Side-chain substitutions in a minibinder against a Uma2 family endonuclease

The target is a Uma2 family endonuclease from the Bacteroidota/Chlorobiota group, possibly a single domain of the full protein.

Target sequence: METTTIHSDYELERGKPMPSKNHAQLQHRLNVLLLPFTDRFDIMTELGLELPSGKAVPDVCLYPKQIYDWEKDEVRMTAPPVTTIEILSPTQAVNDLVEKIRAVYFPASVKSAWIILPPLKTLYIFYPDRPTETFTHGLVKDAATAVELRMEDLFK

The site combines helical residues, including Val94, Asn95, Val98, Arg102 and Leu120, with strand residues such as Leu117, Tyr124, Phe126 and Thr134. A loop contributes the more polar stretch from Asp129 to Thr132.

Starting binder sequence: SEEEETYRIFLATFIENLELMEEILKKLDESDMSEELKEDLQEVIDFAANYTPEVSLEELAKKLRLAHKVYFNLDSALARKKRREAEEEEEEN

Co-folded model of the target and the binder:
């Protein structure tokens, strides 16, 4: 399948553009850096959510450990993740991600939401009840989950 | 060049961010903002007021990161204000 348009039917269904080169690589690195925390969380990529507040497809999200029945799948997840992570693509506006956090994720009881801005090498963590945290270097730590990584490992 | 295009994109994004910040500021009082937020906001305003095209890409990127930080913290302050007002209404009833 060729993805030659920004507004393909697939992209409209996802509510976001196809990942670019940098987006895709960053998403992979993020999953690798989160590997140490898989004893406490299941990490999922491109998971379709159907929350009471709306539909979304976060780039990466964290769930409490799940039980899997490989013969009985859930096409859309109705339980919210603990944390959502969104990587801004070149064709997205940052305010669209902020609106998604406030309108979809936090009303559904998501505890923290990350926005990563690759051109600026910057990571933000939003919380429902606290000021947003900004990270440009050094240790990133999510106050809701204690998940952590180093910015230098993400943007090397 | 790609650097010139990046510069134009960062500048346009910075201007858009100012507009978003202005909309939130209409809904906040000074008491809704921390001292750090007020200081960061002032730094963004001062940069915007004194902007010239001689500003380097590196400096523009630094100020854009700060502008995003300010916007997101203004957004968080508004969310906290709305929650406080909802709780006060429940206590009055």
């Amino acid at each position: 399948m060729e993805t030659t348009t920004i507004h393909s039917d697939y992209e409209l269904e996802r509510g976001k553009p196809m990942p670019s080169k940098n987006h895709a690589q960053l998403q992979h690195r993020l999953n690798v850096l989160l590997l140490p925390f898989t004893d406490r969380f299941d990490i999922m990529t491109e998971l379709g959510l159907e929350l009471p507040s709306g539909k979304a497809v976060p780039d990466v999200c964290l769930y409490p450990k799940q039980i899997y029945d490989w013969e009985k799948d859930e096409v859309r997840m109705t339980a919210p993740p603990v944390t959502t992570i969104e990587i801004l693509s070149p064709t997205q506006a940052v305010n669209d991600l902020v609106e998604k956090i406030r309108a979809v994720y936090f009303p559904a009881s998501v505890k923290s939401a990350w926005i990563i801005l690759p051109p600026l090498k910057t990571l933000y963590i939003f919380y429902p009840d606290r000021p947003t945290e900004t990270f440009t270097h050094g240790l990133v730590k999510d106050a809701a989950t204690a998940v952590e990584l180093r910015m230098e490992d993400l943007f090397k | 060049s790609e650097e010139e295009e990046t510069y134009r994109i960062f500048l346009a994004t910075f201007i858009e961010n100012l507009e978003l910040m202005e909309e939130i500021l209409k809904k906040l009082d000074e008491s809704d903002m921390s001292e750090e937020l007020k200081e960061d906001l002032q730094e963004v305003i001062d940069f915007a007021a004194n902007y010239t095209p001689e500003v380097s890409l590196e400096e523009l990127a630094k100020k854009l990161r700060l502008a995003h930080k300010v916007y997101f913290n203004l957004d968080s302050a508004l969310a906290r204000k709305k929650r406080r007002e909802a709780e006060e209404e429940e206590e009055e009833n």

The binder has 93 residues and meets the target mainly through helix 3, with some help from helix 1. Each mutant makes one substitution in the parent, meaning the best binder so far. All structures and effects on binding are computed, and none has been measured.

Does F72Y help, hurt, or make no difference?

Prediction: It hurts badly, and the starting design remains the parent. Binder Phe72, on helix 3, lies against target Val94, Val98, Tyr124, Phe126 and Thr132. With tyrosine, the binder cannot be placed reliably, so its new contacts are unknown. The added hydroxyl may find neither room nor a partner in this largely nonpolar pocket.

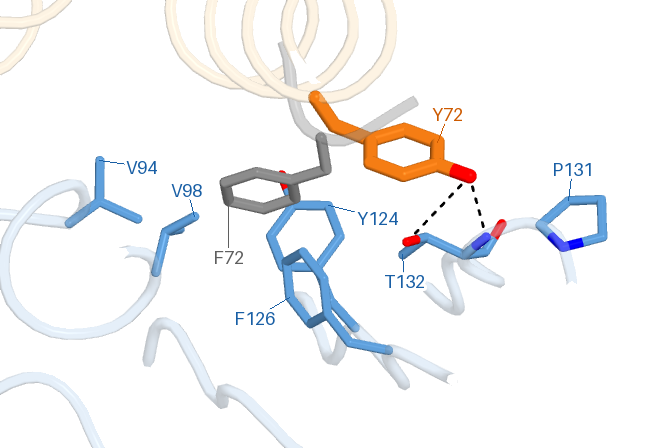
F72Y, with the old side chain in gray, the new one in orange, and target Val94, Val98, Tyr124, Phe126, Pro131 and Thr132 in blue. In every panel, a dashed line is a polar contact in that particular model; only those that persist from model to model count as bonds in the text.

How does the H68Y mutant fare compared with the parent?

Prediction: It fares better and becomes the parent. Binder His68, on helix 3, touches target Leu117 and Tyr124. Tyrosine keeps those neighbours and also reaches Val94 and Leu120. The longer aromatic side chain probably fits this hydrophobic patch more fully while still offering a polar group.

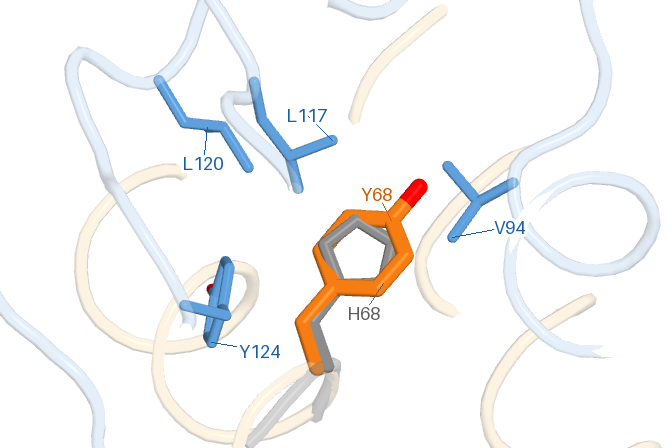
H68Y beside target Val94, Leu117, Leu120 and Tyr124.

Claim: the Y71W mutant is a better binder than the parent. Agree or disagree?

Prediction: Agree; it is expected to bind far better, and Trp71 is carried forward with Tyr68. On helix 3, binder Tyr71 rests on target Val98, whereas tryptophan spreads across Val94, Asn95 and Val98. Binder Arg65 also gains contact with target Thr122. The broad indole ring plausibly buries more of the target helix.

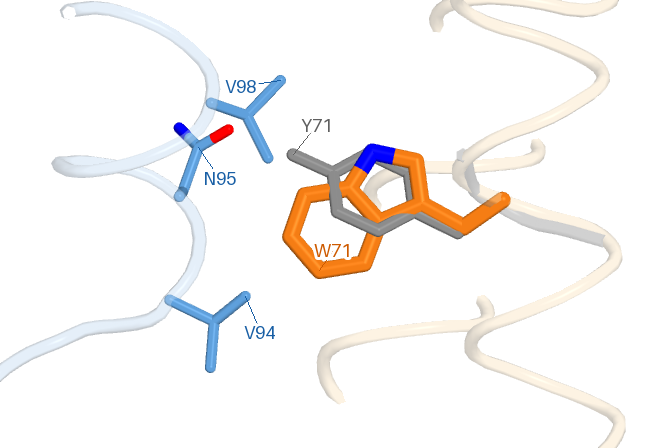
Y71W beside target Val94, Asn95 and Val98.

How does Y68W change binding?

Prediction: It sharply erodes modelled binding, so Tyr68 stays. The tyrosine fits among target Val94, Leu117, Leu120 and Tyr124, but the tryptophan mutant yields no trustworthy arrangement of the complex. A fused ring may be too wide for this space.

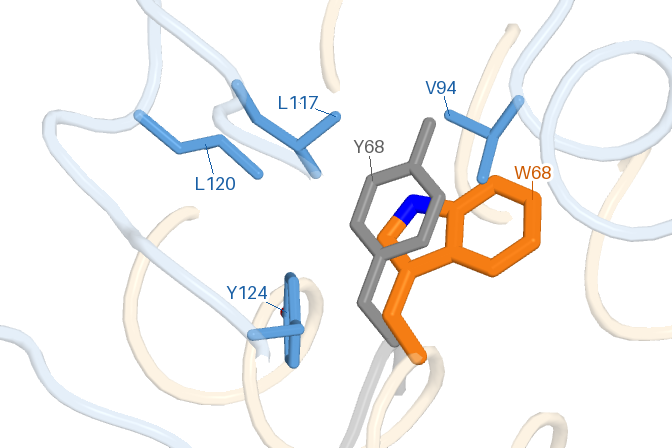
Y68W with target Val94, Leu117, Leu120 and Tyr124.

Rate A79E: helps, hurts, or neutral?

Prediction: It hurts greatly and is dropped. Both alanine and glutamate at this helix 3 position touch target Arg102, and no salt bridge appears despite the opposite charges. The contacts do not explain the loss, though confining a carboxylate without pairing it could be costly.

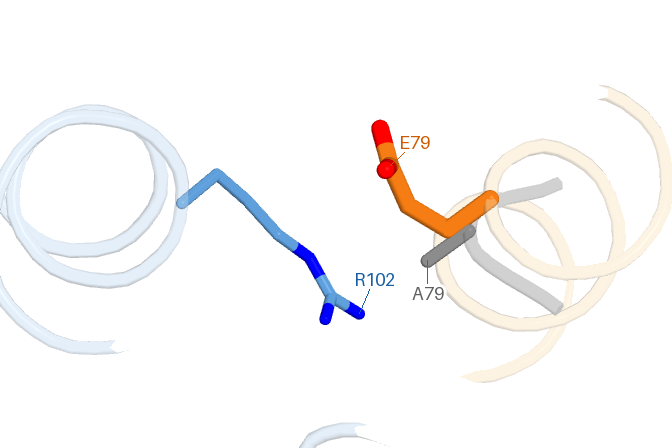
A79E next to target Arg102.

How does the A61P mutant compare with the parent?

Prediction: It fares far worse, and Ala61 is kept. The alanine only grazes target Leu120, and proline makes no lasting contact. Farther along the binder, Arg80 loses its packing against target Asp129. Proline lacks the backbone hydrogen used in helical hydrogen bonds, so it may disturb helix 3 and the way it sits.

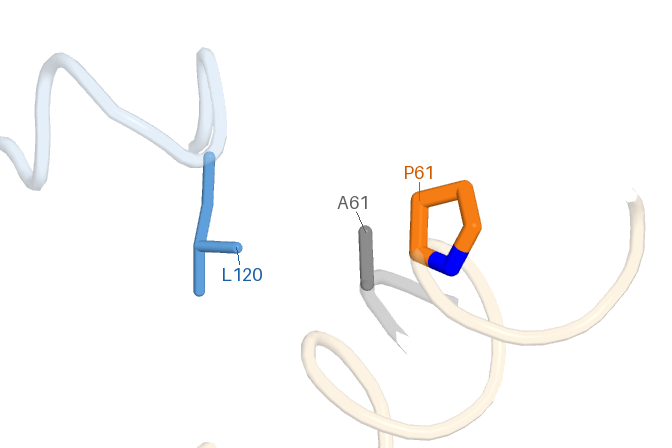
A61P near target Leu120.

Claim: F72W improves on the parent. Agree or disagree?

Prediction: Disagree; computed binding is far worse, and the parent stands. Binder Phe72 nestles between the target's helical valines and its Tyr124, Phe126 and Thr132. With tryptophan, the binder's placement is too uncertain to interpret. The indole may overfill a pocket that suits a phenyl ring.

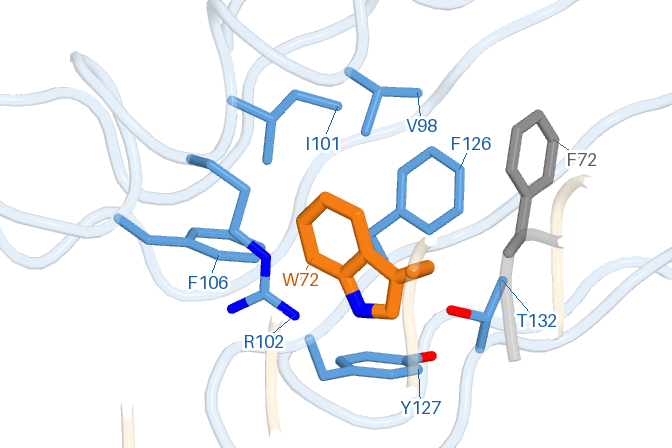
F72W with target Val98, Ile101, Arg102, Phe106, Phe126, Tyr127 and Thr132.

What does Y68F do to binding?

Prediction: It greatly weakens predicted binding, so tyrosine is retained. Phenylalanine touches the same target residues, Val94, Leu117, Leu120 and Tyr124, while binder Arg80 loses contact with target Pro131. The hydroxyl seems to matter, but no hydrogen bond from it to the target is seen, and the local contacts leave the reason open.

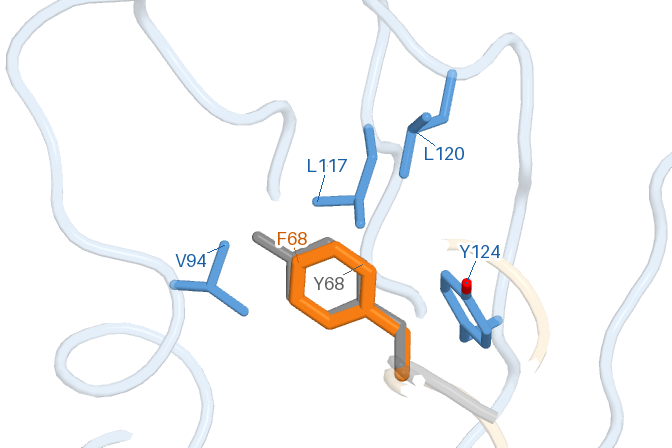
Y68F among target Val94, Leu117, Leu120 and Tyr124.

Is F72M helpful, harmful, or neutral?

Prediction: It is very harmful and is not kept. Methionine preserves the phenylalanine's contacts with target Val98, Tyr124, Phe126 and Thr132 but misses Val94. Binder Arg80 also parts from target Asp129. A flexible chain probably cannot fill the pocket or meet its aromatic walls as a flat ring does.

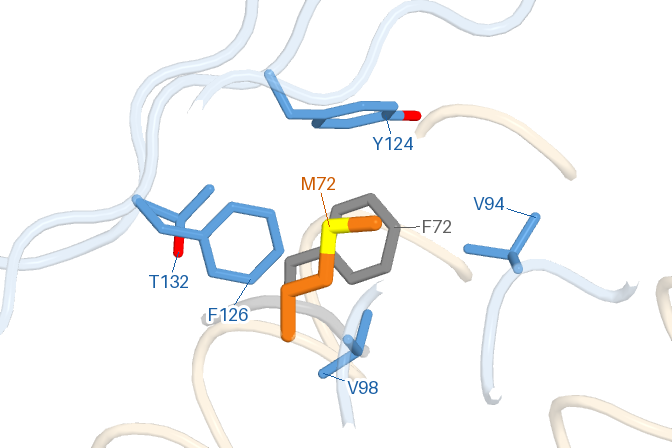
F72M with target Val94, Val98, Tyr124, Phe126 and Thr132.

How does the L20V mutant fare relative to the parent?

Prediction: It fares about equally, and the parent is unchanged. Binder Leu20, on helix 1, just brushes target Asn95, and the shorter valine has no consistent partner. Binder Arg80 loses contact with target Pro131 as well. Neither contact appears to contribute much here.

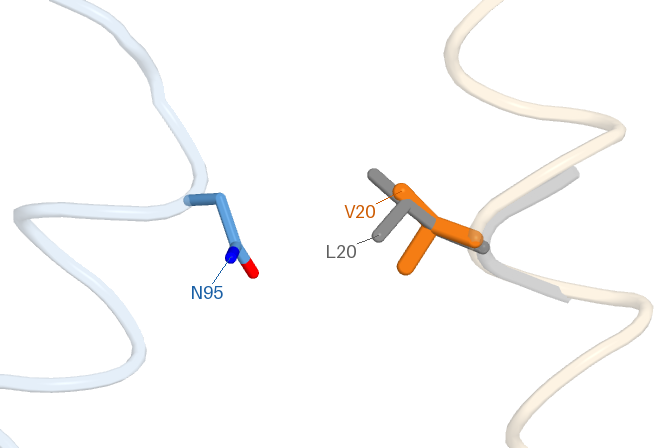
L20V near target Asn95.

Claim: the K69Y mutant binds better than the parent. Agree or disagree?

Prediction: Disagree; it is expected to bind far worse, so Lys69 stays. Either side chain at this helix 3 position lies against target Thr134. Elsewhere, however, binder Ser76 loses its hydrogen bond to target Thr132, and binder Arg80 leaves target Asp129 and Pro131. The rigid ring may nudge the helix away from that loop.

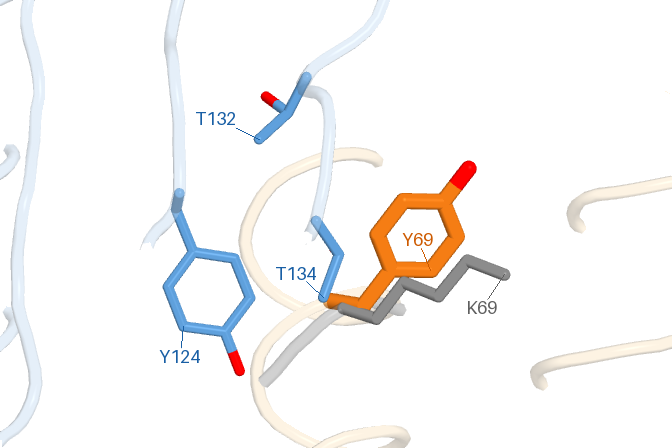
K69Y with target Tyr124, Thr132 and Thr134.

Briefly, how does R80I change binding?

Prediction: It boosts modelled binding, and Ile80 joins Tyr68 and Trp71 in the parent. Binder Arg80, on helix 3, lies against target Asp129 and Pro131 without forming a salt bridge. Isoleucine contacts Asp129 and Arg130 instead, and the gain comes despite the loss of a backbone hydrogen bond from binder Arg65 to target Tyr124. A compact, uncharged side chain may sit better on this loop, particularly near the positive Arg130.

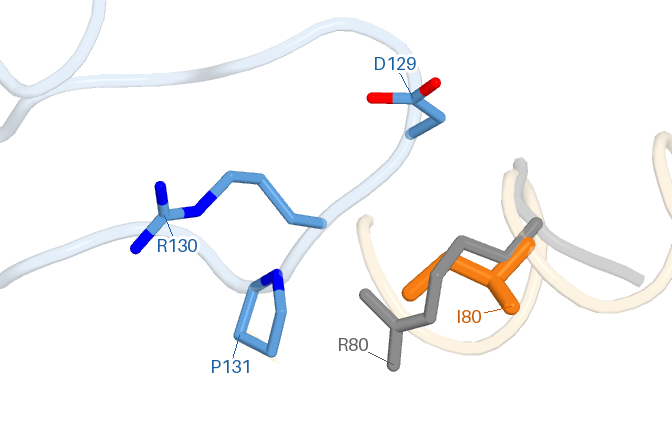
R80I beside target Asp129, Arg130 and Pro131.

Rate F72L: helps, hurts, or neutral?

Prediction: It hurts severely, and Phe72 remains. Leucine still meets target Tyr124, Phe126 and Thr132 but gives up Val94 and Val98. Binder Arg65 also loses target Thr122, and binder Asn73 loses its hydrogen bond to the target's Thr132 backbone. Although hydrophobic, leucine seems too short to span the pocket.

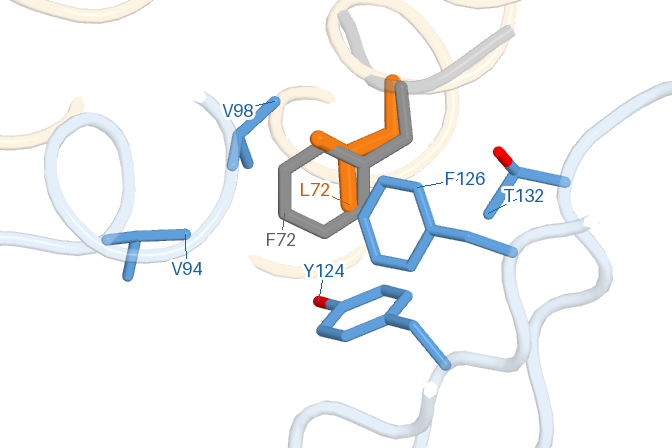
F72L with target Val94, Val98, Tyr124, Phe126 and Thr132.

How does F72M fare now that the parent carries Ile80?

Prediction: It again fares far worse and is discarded. Methionine keeps target Tyr124, Phe126 and Thr132, this time missing both Val94 and Val98. Binder Arg65 and Asn73 suffer the same losses as with leucine. The gain at the loop evidently does not make the ring dispensable.

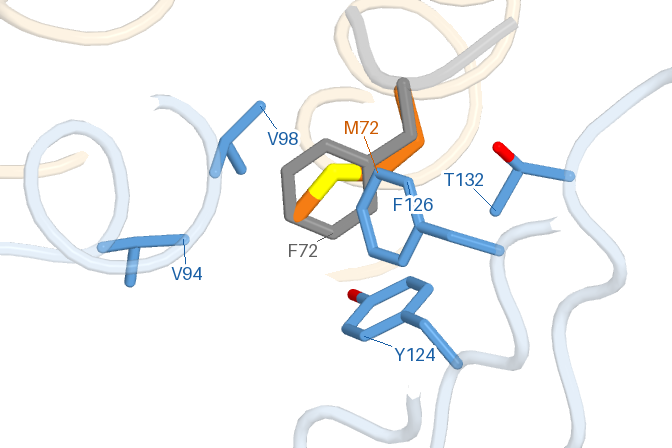
F72M among target Val94, Val98, Tyr124, Phe126 and Thr132.

Claim: F72I makes a better binder than the parent. Agree or disagree?

Prediction: Disagree; predicted binding is far worse, and the parent is kept. Phenylalanine bridges the target's helical valines and its strand aromatics, whereas the isoleucine mutant has no dependable position on the target. A short side chain that branches near the backbone probably cannot reproduce that bridge.

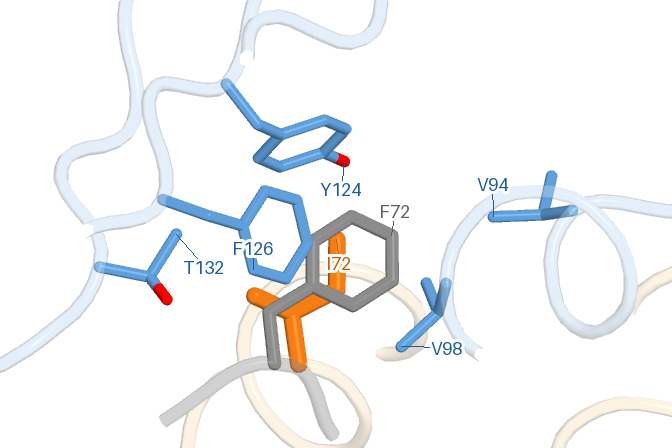
F72I with target Val94, Val98, Tyr124, Phe126 and Thr132.

What effect does R83S have on binding?

Prediction: It leaves computed binding about as it is, and Arg83 stays. This helix 3 arginine touches target Asp129 in the parent, while serine makes no persistent contact. That interaction at the edge of the site appears to add little.

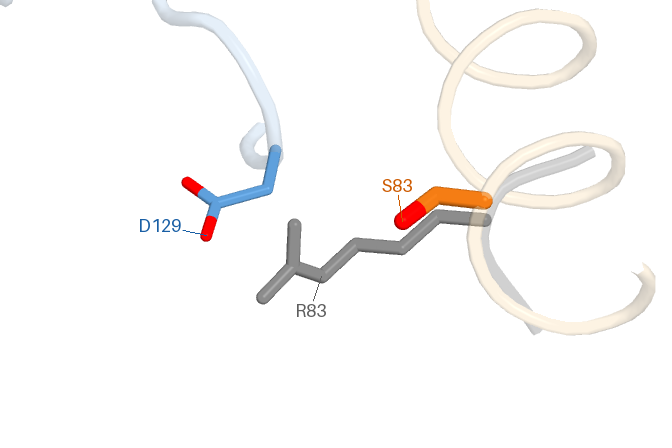
R83S near target Asp129.

Does L64Y help, hurt, or leave things unchanged?

Prediction: It hurts a great deal and is not adopted. Binder Leu64, on helix 3, rests against target Leu120, and so does tyrosine. The contacts offer no explanation, though a larger ring with a polar tip may be harder to accommodate than leucine.

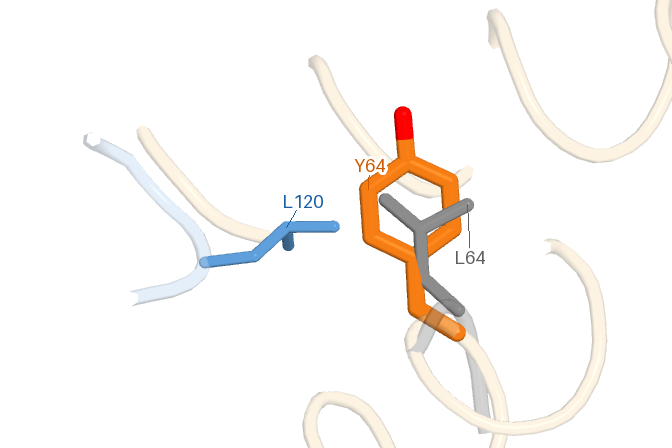
L64Y next to target Leu120.

The best design overall is H68Y/Y71W/R80I. It is predicted to bind far better than the starting design, and its interface is modelled with confidence.

Final binder sequence: SEEEETYRIFLATFIENLELMEEILKKLDESDMSEELKEDLQEVIDFAANYTPEVSLEELAKKLRLAYKVWFNLDSALAIKKRREAEEEEEEN

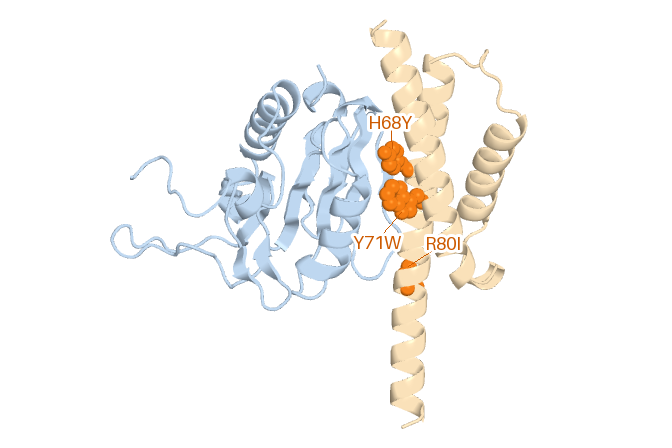
The whole final complex, with the target in pale blue, the binder in pale orange, and the side chains that differ from the start as orange spheres.

Against this target, the predictions favor a closely fitted aromatic cluster on binder helix 3. Position 72 calls for phenylalanine, spanning from target Val94 and Val98 to Tyr124 and Phe126. Position 68 does best with tyrosine, hydroxyl included, and position 71 with tryptophan lying across the target helix. At position 80, isoleucine is preferred to arginine against the target loop. In the final model, binder Asn73 and Ser76 also form hydrogen bonds to target Thr132, and binder Asp75 pairs with target Arg102, though no mutant tests these positions directly.

Binder positions 20 and 83 tolerate the smaller side chains tried. The predictions argue against larger or nonaromatic side chains at 72, tryptophan or phenylalanine at 68, tyrosine at 64 or 69, glutamate at 79, and proline at 61 within the contact helix.